Side-chain substitutions in a nanobody designed against ribosomal protein uL18

The target was the bacterial large ribosomal subunit protein uL18.

Target sequence: MATARDRKRKKIRAKISGTSTRPRLSVFKSNTAIYAQLIDDEKASTLVSASGSDAGKVGQEIAKKAIAKKINKIVFDRGGYIYTGKILALAEGARKAGLKF

Starting nanobody, numbered sequentially rather than by an antibody scheme: QVQLQESGGGLVQAGGSLRLSCAASERISSGTILGWFRQAPGREREFLAQIQWSSGRTYYAESVKDRTTISRDNAKNTVYLEMNNLNADDTGIYFCAALVFGGSRSSDPELYWGQGTQVTVSS

The predicted pose of the binder on its target:
């Protein structure tokens, strides 16, 4: 059973979660494709998604879909996620298409 | 805030090689992805290569993977790009970029760019 002191120590760790106005970018890769999602963690919902073999194009697509929904700011996922593939190319594509991060 | 400074550009003969350096102004965090882009005159910026700082894992654009190497020196906070067998299509400005995850600095942007270094390939 955790003590009050143990609960306080666990509360100190940093947290990052997505909202409807600053959703969380989650990216993963299969053998042939890159998948991106913008997630609203408060509603436990995916706001927009994109996938494809060209990371730069996936970044542009996710950003265009986000902007069409009036979303122009995001937070990057942290902790137990894995950025794989050409994540730098995806980020450049998203930034070029107008997302702010 | 990280600042990136590219060096090593200049005039190179066709068939030759380039070796570029990108020095970071501060210690690079373990989650950071660094890489290289280039922009030829009249063209969009093109991804070349990236390296995950902590693991050294690399990824390359298909068009250049057979002649390109990205590497890092942890002690010098520096990332390198080497490209062989250059041709006129390799002429352009080469940019270093850093993607920082989990931004704890509320005022800092997550994607950082260097100012670029010109590479010109002559025949």
């Amino acid at each position: 059973m955790a003590t009050a002191r143990d609960r306080k120590r666990k509360k100190i760790r940093a947290k990052i979660s997505g909202t409807s106005t600053r959703p969380r970018l989650s990216v993963f890769k299969s053998n042939t494709a890159i998948y991106a999602q913008l997630i609203d963690d408060e509603k436990a919902s995916t706001l927009v998604s994109a996938s494809g073999s060209d990371a730069g194009k996936v970044g542009q697509e996710i950003a265009k879909k986000a902007i069409a929904k009036k979303i122009n700011k995001i937070v990057f996922d942290r902790g137990g996620y894995i950025y794989t593939g050409k994540i730098l190319a995806l980020a450049e594509g998203a930034r070029k298409a107008g997302l702010k991060f | 805030q990280v600042q990136l400074q590219e060096s090593g550009g200049g005039l190179v003969q066709a068939g030759g090689s380039l070796r570029l350096s990108c020095a970071a102004s501060e210690r690079i965090s373990s989650g950071t992805i660094l890489g290289w882009f280039r922009q030829a005159p009249g063209r969009e910026r093109e991804f070349l290569a990236q390296i995950q700082w902590s693991s050294g894992r690399t990824y390359y654009a298909e068009s250049v993977k057979d002649r390109t190497t990205i590497s890092r020196d942890n002690a010098k906070n520096t990332v390198y790009l080497e490209m062989n067998n250059l041709n006129a299509d390799d002429t352009g400005i080469y940019f270093c970029a850093a993607l920082v995850f989990g931004g704890s600095r509320s005022s800092d942007p997550e994607l950082y760019w260097g100012q670029g270094t010109q590479v010109t390939v002559s025949s």

All structures and binding effects here were computed, not measured, and may be mistaken.

1. The first candidate combined I33L in CDR1 with F101R in CDR3, and its predicted binding was much weaker than that of the starting design, which remained the reference. Binder I33 had rested against target I87, and binder F101 against the target's aromatic F76 and Y83. The candidate could not be placed reliably on the target. A charged arginine probably suited that aromatic patch poorly, although the altered branching at position 33 may also have mattered.

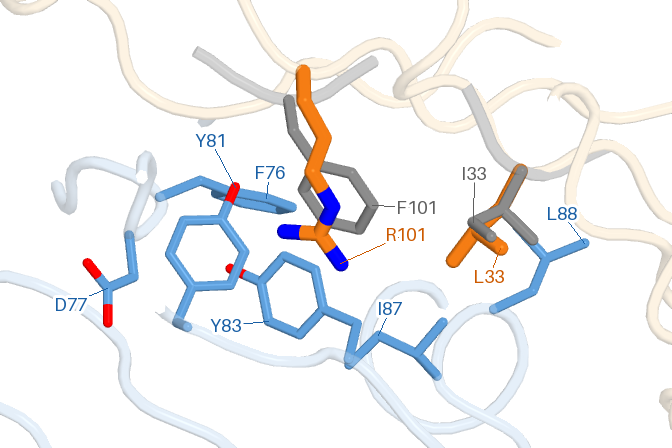
Substitutions F101R and I33L near target F76, Y83 and I87, with old side chains in gray, new ones in orange and target residues in blue. The close-ups each come from a single predicted structure, whose polar contacts are dashed; only those that persist from model to model count as bonds in the text.

2. L99R and F101R, both in CDR3, weakened predicted binding greatly and were discarded. Binder L99 had lain against target F76, I87 and A91, so the pair put positive charges where nonpolar side chains had met a largely nonpolar surface. No dependable binding arrangement emerged. Burying charge without a partner is costly, which offered a likely explanation, but neither arginine was tested alone.

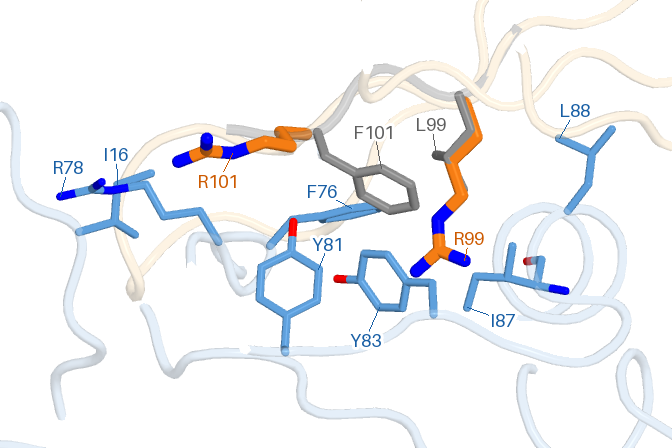
Substitutions L99R and F101R beside target F76, Y83 and I87.

3. With P109I in CDR3, predicted binding was stronger, and this candidate became the reference. The proline had only grazed target F101, whereas isoleucine packed against both target F76 and F101, plausibly covering their rings better. Elsewhere, binder Y59 gained contact with target K86, while binder I33 left target I87, and binder L111 lost its backbone hydrogen bond to target R95 and its packing on target F101. The improvement thus accompanied a wider redistribution of contacts.

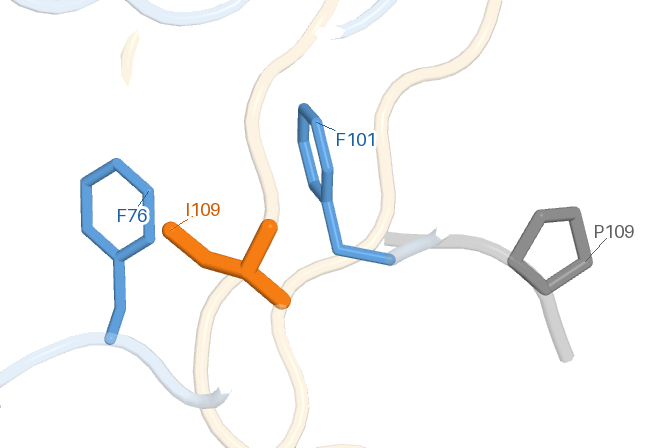
Substitution P109I with target F76 and F101.

4. I109G and L111F together strengthened predicted binding further, and both CDR3 substitutions were carried forward. Leucine 111 had packed only on target R95, but phenylalanine reached L88, A91, E92 and R95 of the target helix as well as target F101. Glycine 109 gave up most of the isoleucine's contact. Binder G31 gained a backbone hydrogen bond to target Y83 and binder I33 met target Y83 and I87, while binder A97 and L99 lost contact with target L88 and A91, respectively. The broad ring seemed the likelier source of the gain, though the pairing left this unproven.

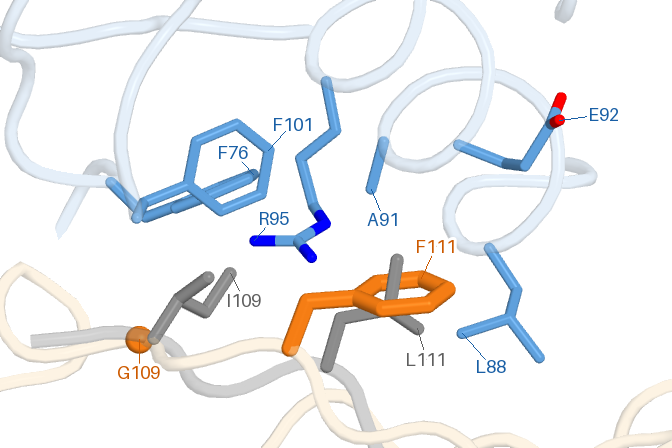
Substitutions L111F and I109G among target F76, L88, A91, E92, R95 and F101.

5. Predicted binding was far weaker when Q50S and Y59A in CDR2 were joined by F101W in CDR3, so the reference stood. Binder Q50 had hydrogen-bonded to the target backbone at G85, I87 and L88, where a loop enters the helix. Binder Y59 had packed on target T84 and G85 and bonded to the backbone of the latter. The modelled complex was too uncertain to interpret, but serine was probably too short to replace glutamine, alanine lacked the ring and hydroxyl, and tryptophan may have crowded target F76 and Y83.

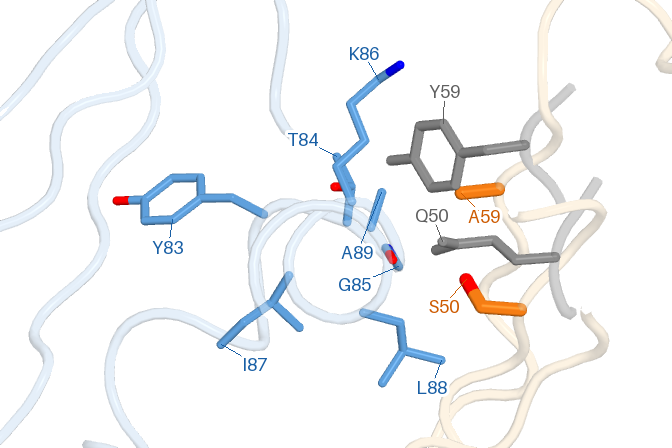
Substitutions Q50S and Y59A beside the target stretch from Y83 to A89.

6. The candidate carrying I33M and F111D showed much weaker predicted binding and was set aside. The nanobody adopted a different pose, in which binder D111 packed on and hydrogen-bonded with target K29, on a strand, and binder M33 merely brushed target R24 and F28. The old contacts of position 111 with the helix, and of position 33 with target Y83 and I87, were gone. A small acid was presumably a poor replacement for a ring lying against target L88 and the acidic E92.

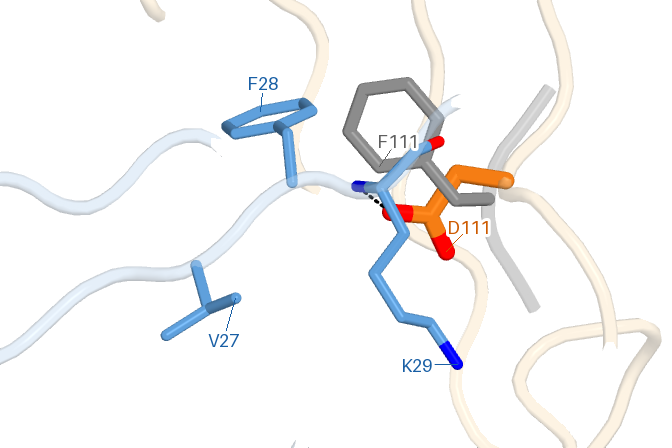
Substitution F111D with target V27, F28 and K29.

7. S107M with F111S, both in CDR3, also left predicted binding far below the reference. Binder S107 had made only glancing contact with target V75, F76 and R78, whereas binder F111 had lain along the helix. The candidate had no well-defined position on the target. Serine could have covered little of the surface that the ring had buried, although a clash from the longer methionine could not be excluded.

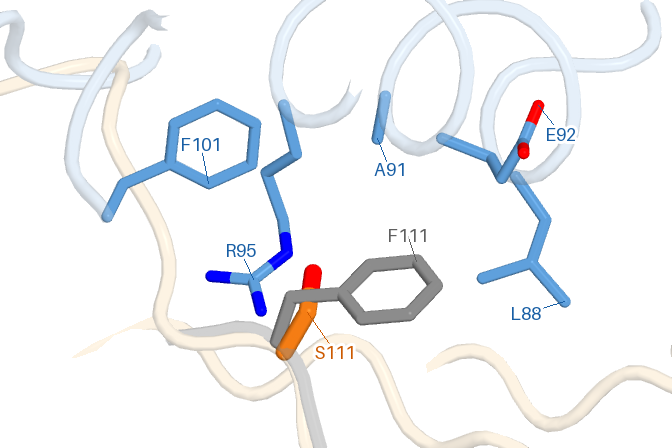
Substitution F111S facing target L88, A91, E92, R95 and F101.

8. For Q50L, S107Y and F111Y, the result was a large loss of predicted binding, and none was kept. Leucine at binder position 50 could not form glutamine's side-chain hydrogen bonds with the target backbone. Tyrosine added bulk at 107, next to target F76, and at 111 introduced a hydroxyl into a closely packed site. With no trustworthy model of the complex, any of these remained a possible cause.

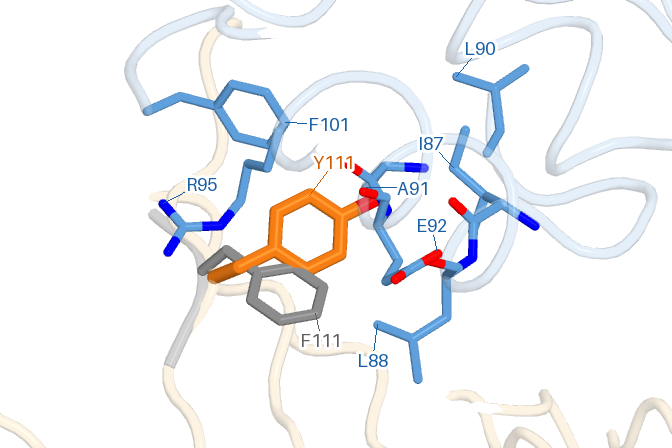
Substitution F111Y near target L88, A91, E92, R95 and F101.

9. G31K in CDR1 and F101P in CDR3 made predicted binding much weaker, leaving the reference unchanged. Binder G31 had hydrogen-bonded through its backbone to target Y83, and binder F101 had packed on that residue and target F76. The new contacts could not be established. Proline removed the aromatic ring and may have distorted CDR3, while lysine may have disfavored a backbone shape open to glycine.

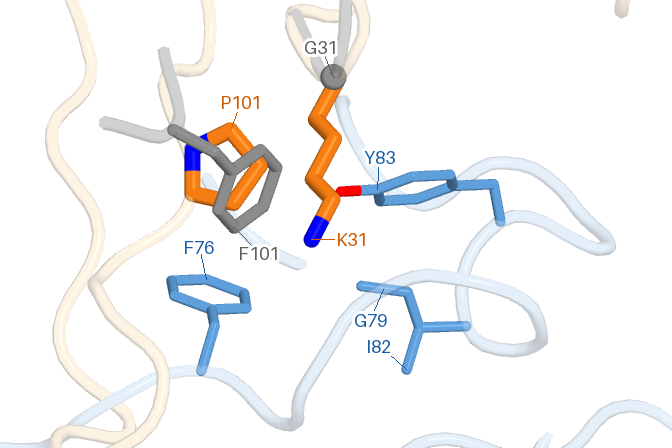
Substitutions F101P and G31K with target F76, G79, I82 and Y83.

10. G35A, at the end of CDR1, was enough by itself to weaken predicted binding sharply, and glycine was retained. Binder G35 had scarcely touched target L88, yet the alanine candidate yielded no convincing complex. The sparse contact did not explain so large an effect. The added methyl group may have taken space needed by target L88 or disturbed neighboring binder side chains.

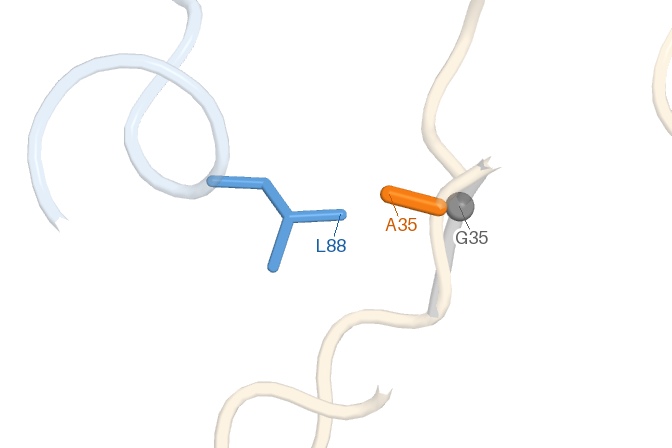
Substitution G35A opposite target L88.

11. Much weaker predicted binding followed Y59R in CDR2 with R105K in CDR3, and the pair was dropped. Binder R105 had no persistent target contact, and lysine preserved its charge, so suspicion fell mainly on position 59. There, a ring packed on target T84 and G85 gave way to a flexible, positive side chain close to target K86. Lost packing and repulsion were plausible causes, but the candidate's placement was too doubtful to show either.

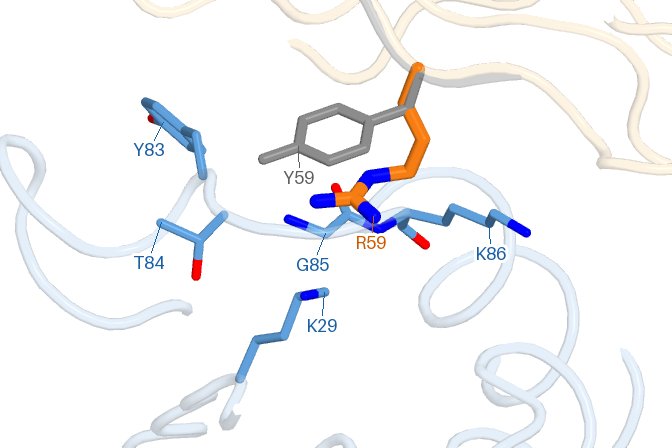
Substitution Y59R near target K29, T84, G85 and K86.

12. The combination of Q50I, S107L and G109Y was predicted to bind far more weakly than the reference and went no further. It produced no reliable pose. Like leucine, isoleucine at binder position 50 offered no polar group to the target backbone at G85, I87 and L88. The CDR3 substitutions also placed large side chains where small residues had lightly touched target F76, so crowding may have contributed.

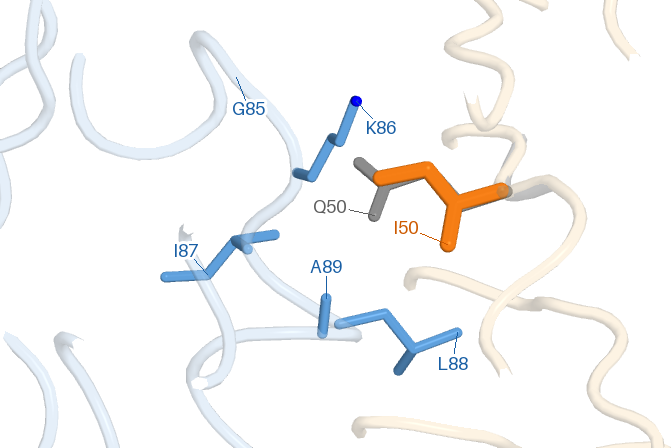
Substitution Q50I beside target G85, K86, I87, L88 and A89.

13. T32S in CDR1 left predicted binding essentially unchanged and was not adopted. Neither threonine nor serine made steady contact with the target. Binder G31 lost its hydrogen bond to target Y83, and binder Q52 stopped packing on the same residue, which suggested that these contacts contributed little.

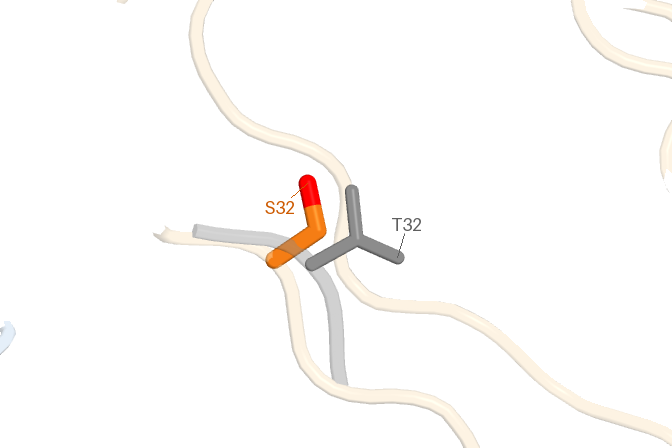
Substitution T32S, with no target residue close enough to be drawn.

14. When G31M was combined with E110W and F111Y in CDR3, predicted binding fell steeply and the reference was kept. Binder G31 had bonded to target Y83, and binder E110 had only skimmed target F101; both were replaced by bulkier residues. No credible complex was obtained. The recurrence of F111Y hinted that its hydroxyl fitted poorly against the helix, but the accompanying substitutions could also have been responsible.

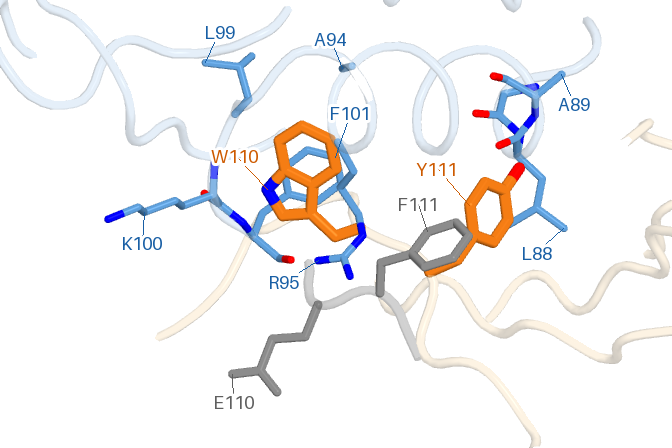
Substitutions F111Y and E110W near target L88, R95 and F101.

15. G103S, S106P and G109P, all in CDR3, gave stronger predicted binding and formed the new reference. Binder position 103 still had no steady target contact, and position 106 still only grazed target R78, but the restored P109 packed on target F76. Binder G31, I33 and Q52 all lost contact with target Y83. These changes alone hardly explained the gain. Removing glycines and adding prolines may have stiffened the loop in a suitable shape, though no substitution could be credited individually.

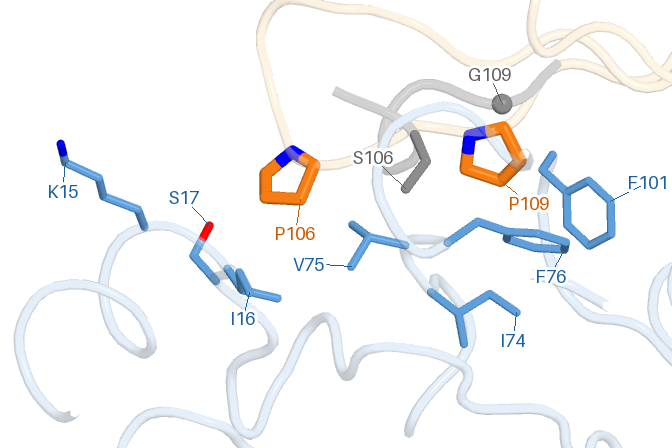
Substitutions S106P and G109P near target I74, V75, F76 and F101.

16. Predicted binding became much weaker with S107E and F111Y, which were both rejected. In the reference, binder S107 now hydrogen-bonded to the backbone of target F76 through both its backbone and its side chain. The candidate's binding geometry was unresolved. Glutamate was probably too long to reproduce serine's close fit, and tyrosine again added a hydroxyl to the ring that had packed on the target helix.

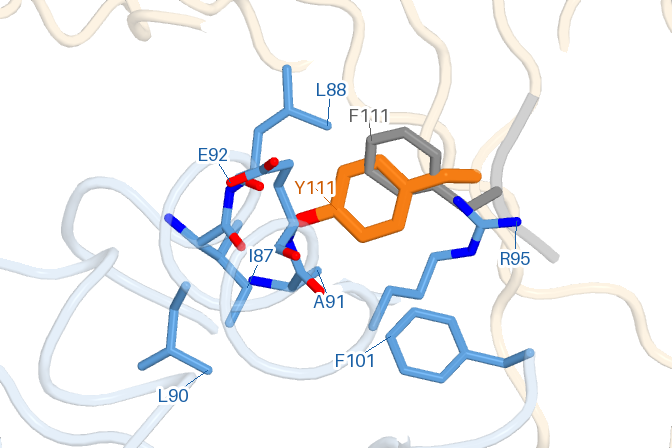
Substitution F111Y alongside target L88, A91, E92, R95 and F101.

17. S54T and Y59Q in CDR2, together with L99I in CDR3, led to far weaker predicted binding and were not retained. Binder S54 had been at the fringe of target Y81, while Y59 had packed on target K29, G85 and K86, and L99 on target A91 and F101. The candidate could not be positioned with confidence. Glutamine could still hydrogen-bond but lacked tyrosine's flat surface, and isoleucine's different branching may have upset the nonpolar packing.

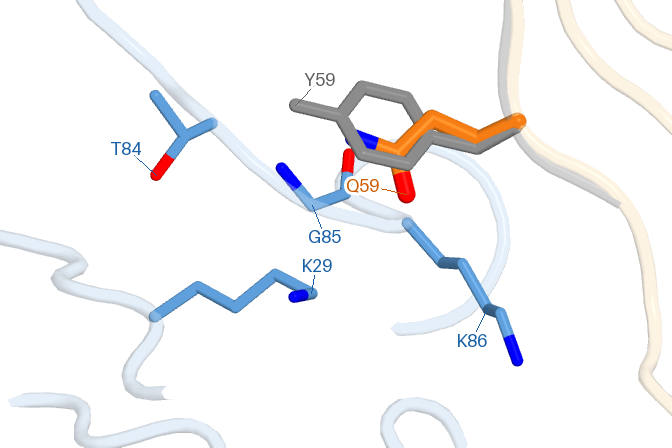
Substitution Y59Q with target K29, T84, G85 and K86.

Candidate 15 was the best design overall, with a confidently modelled interface and much stronger predicted binding than the start. Because position 109 had returned to proline, it differed from the start only by G103S, S106P and L111F.

Final sequence: QVQLQESGGGLVQAGGSLRLSCAASERISSGTILGWFRQAPGREREFLAQIQWSSGRTYYAESVKDRTTISRDNAKNTVYLEMNNLNADDTGIYFCAALVFGSSRPSDPEFYWGQGTQVTVSS

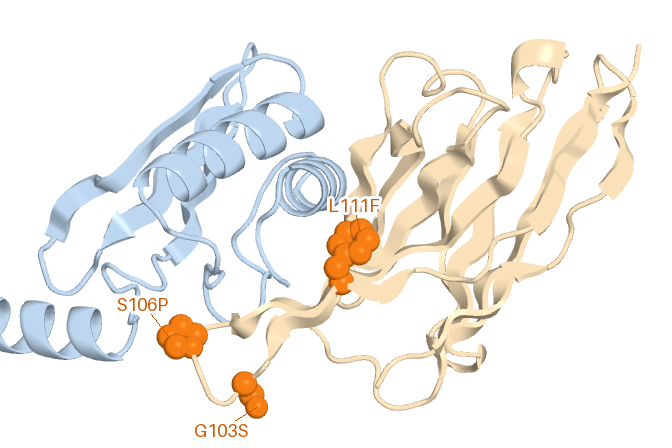
The whole final complex, with the target in pale blue, the binder in pale orange and side chains that differ from the start as orange spheres.

The predictions favored a binder that covered the target helix around L88, A91 and E92 with nonpolar and aromatic side chains. Phenylalanine at binder position 111 did this alongside L99 and the framework residues F37, F47 and W113, with I33 against target I87. Where the helix began, the favored designs met the target backbone with hydrogen bonds from binder Q50 and Y59, and binder Y60 bonded through its own backbone to target K86. Target F76 was best served by phenylalanine at binder position 101, a small hydrogen-bonding serine at 107 and a proline-containing CDR3, although position 109 had also accommodated isoleucine and glycine. Binder E44 and D108 formed salt bridges with target K96 and R22, but were never varied.

The clearest thing to avoid, by these predictions, was a side chain at binder position 35, where even alanine was damaging. Candidates also fared badly when they placed arginine at 99 or 101, put aspartate, serine or tyrosine at 111, enlarged S107, or replaced Q50 or Y59. Those substitutions always came in combination, so the case against each one remained an inference.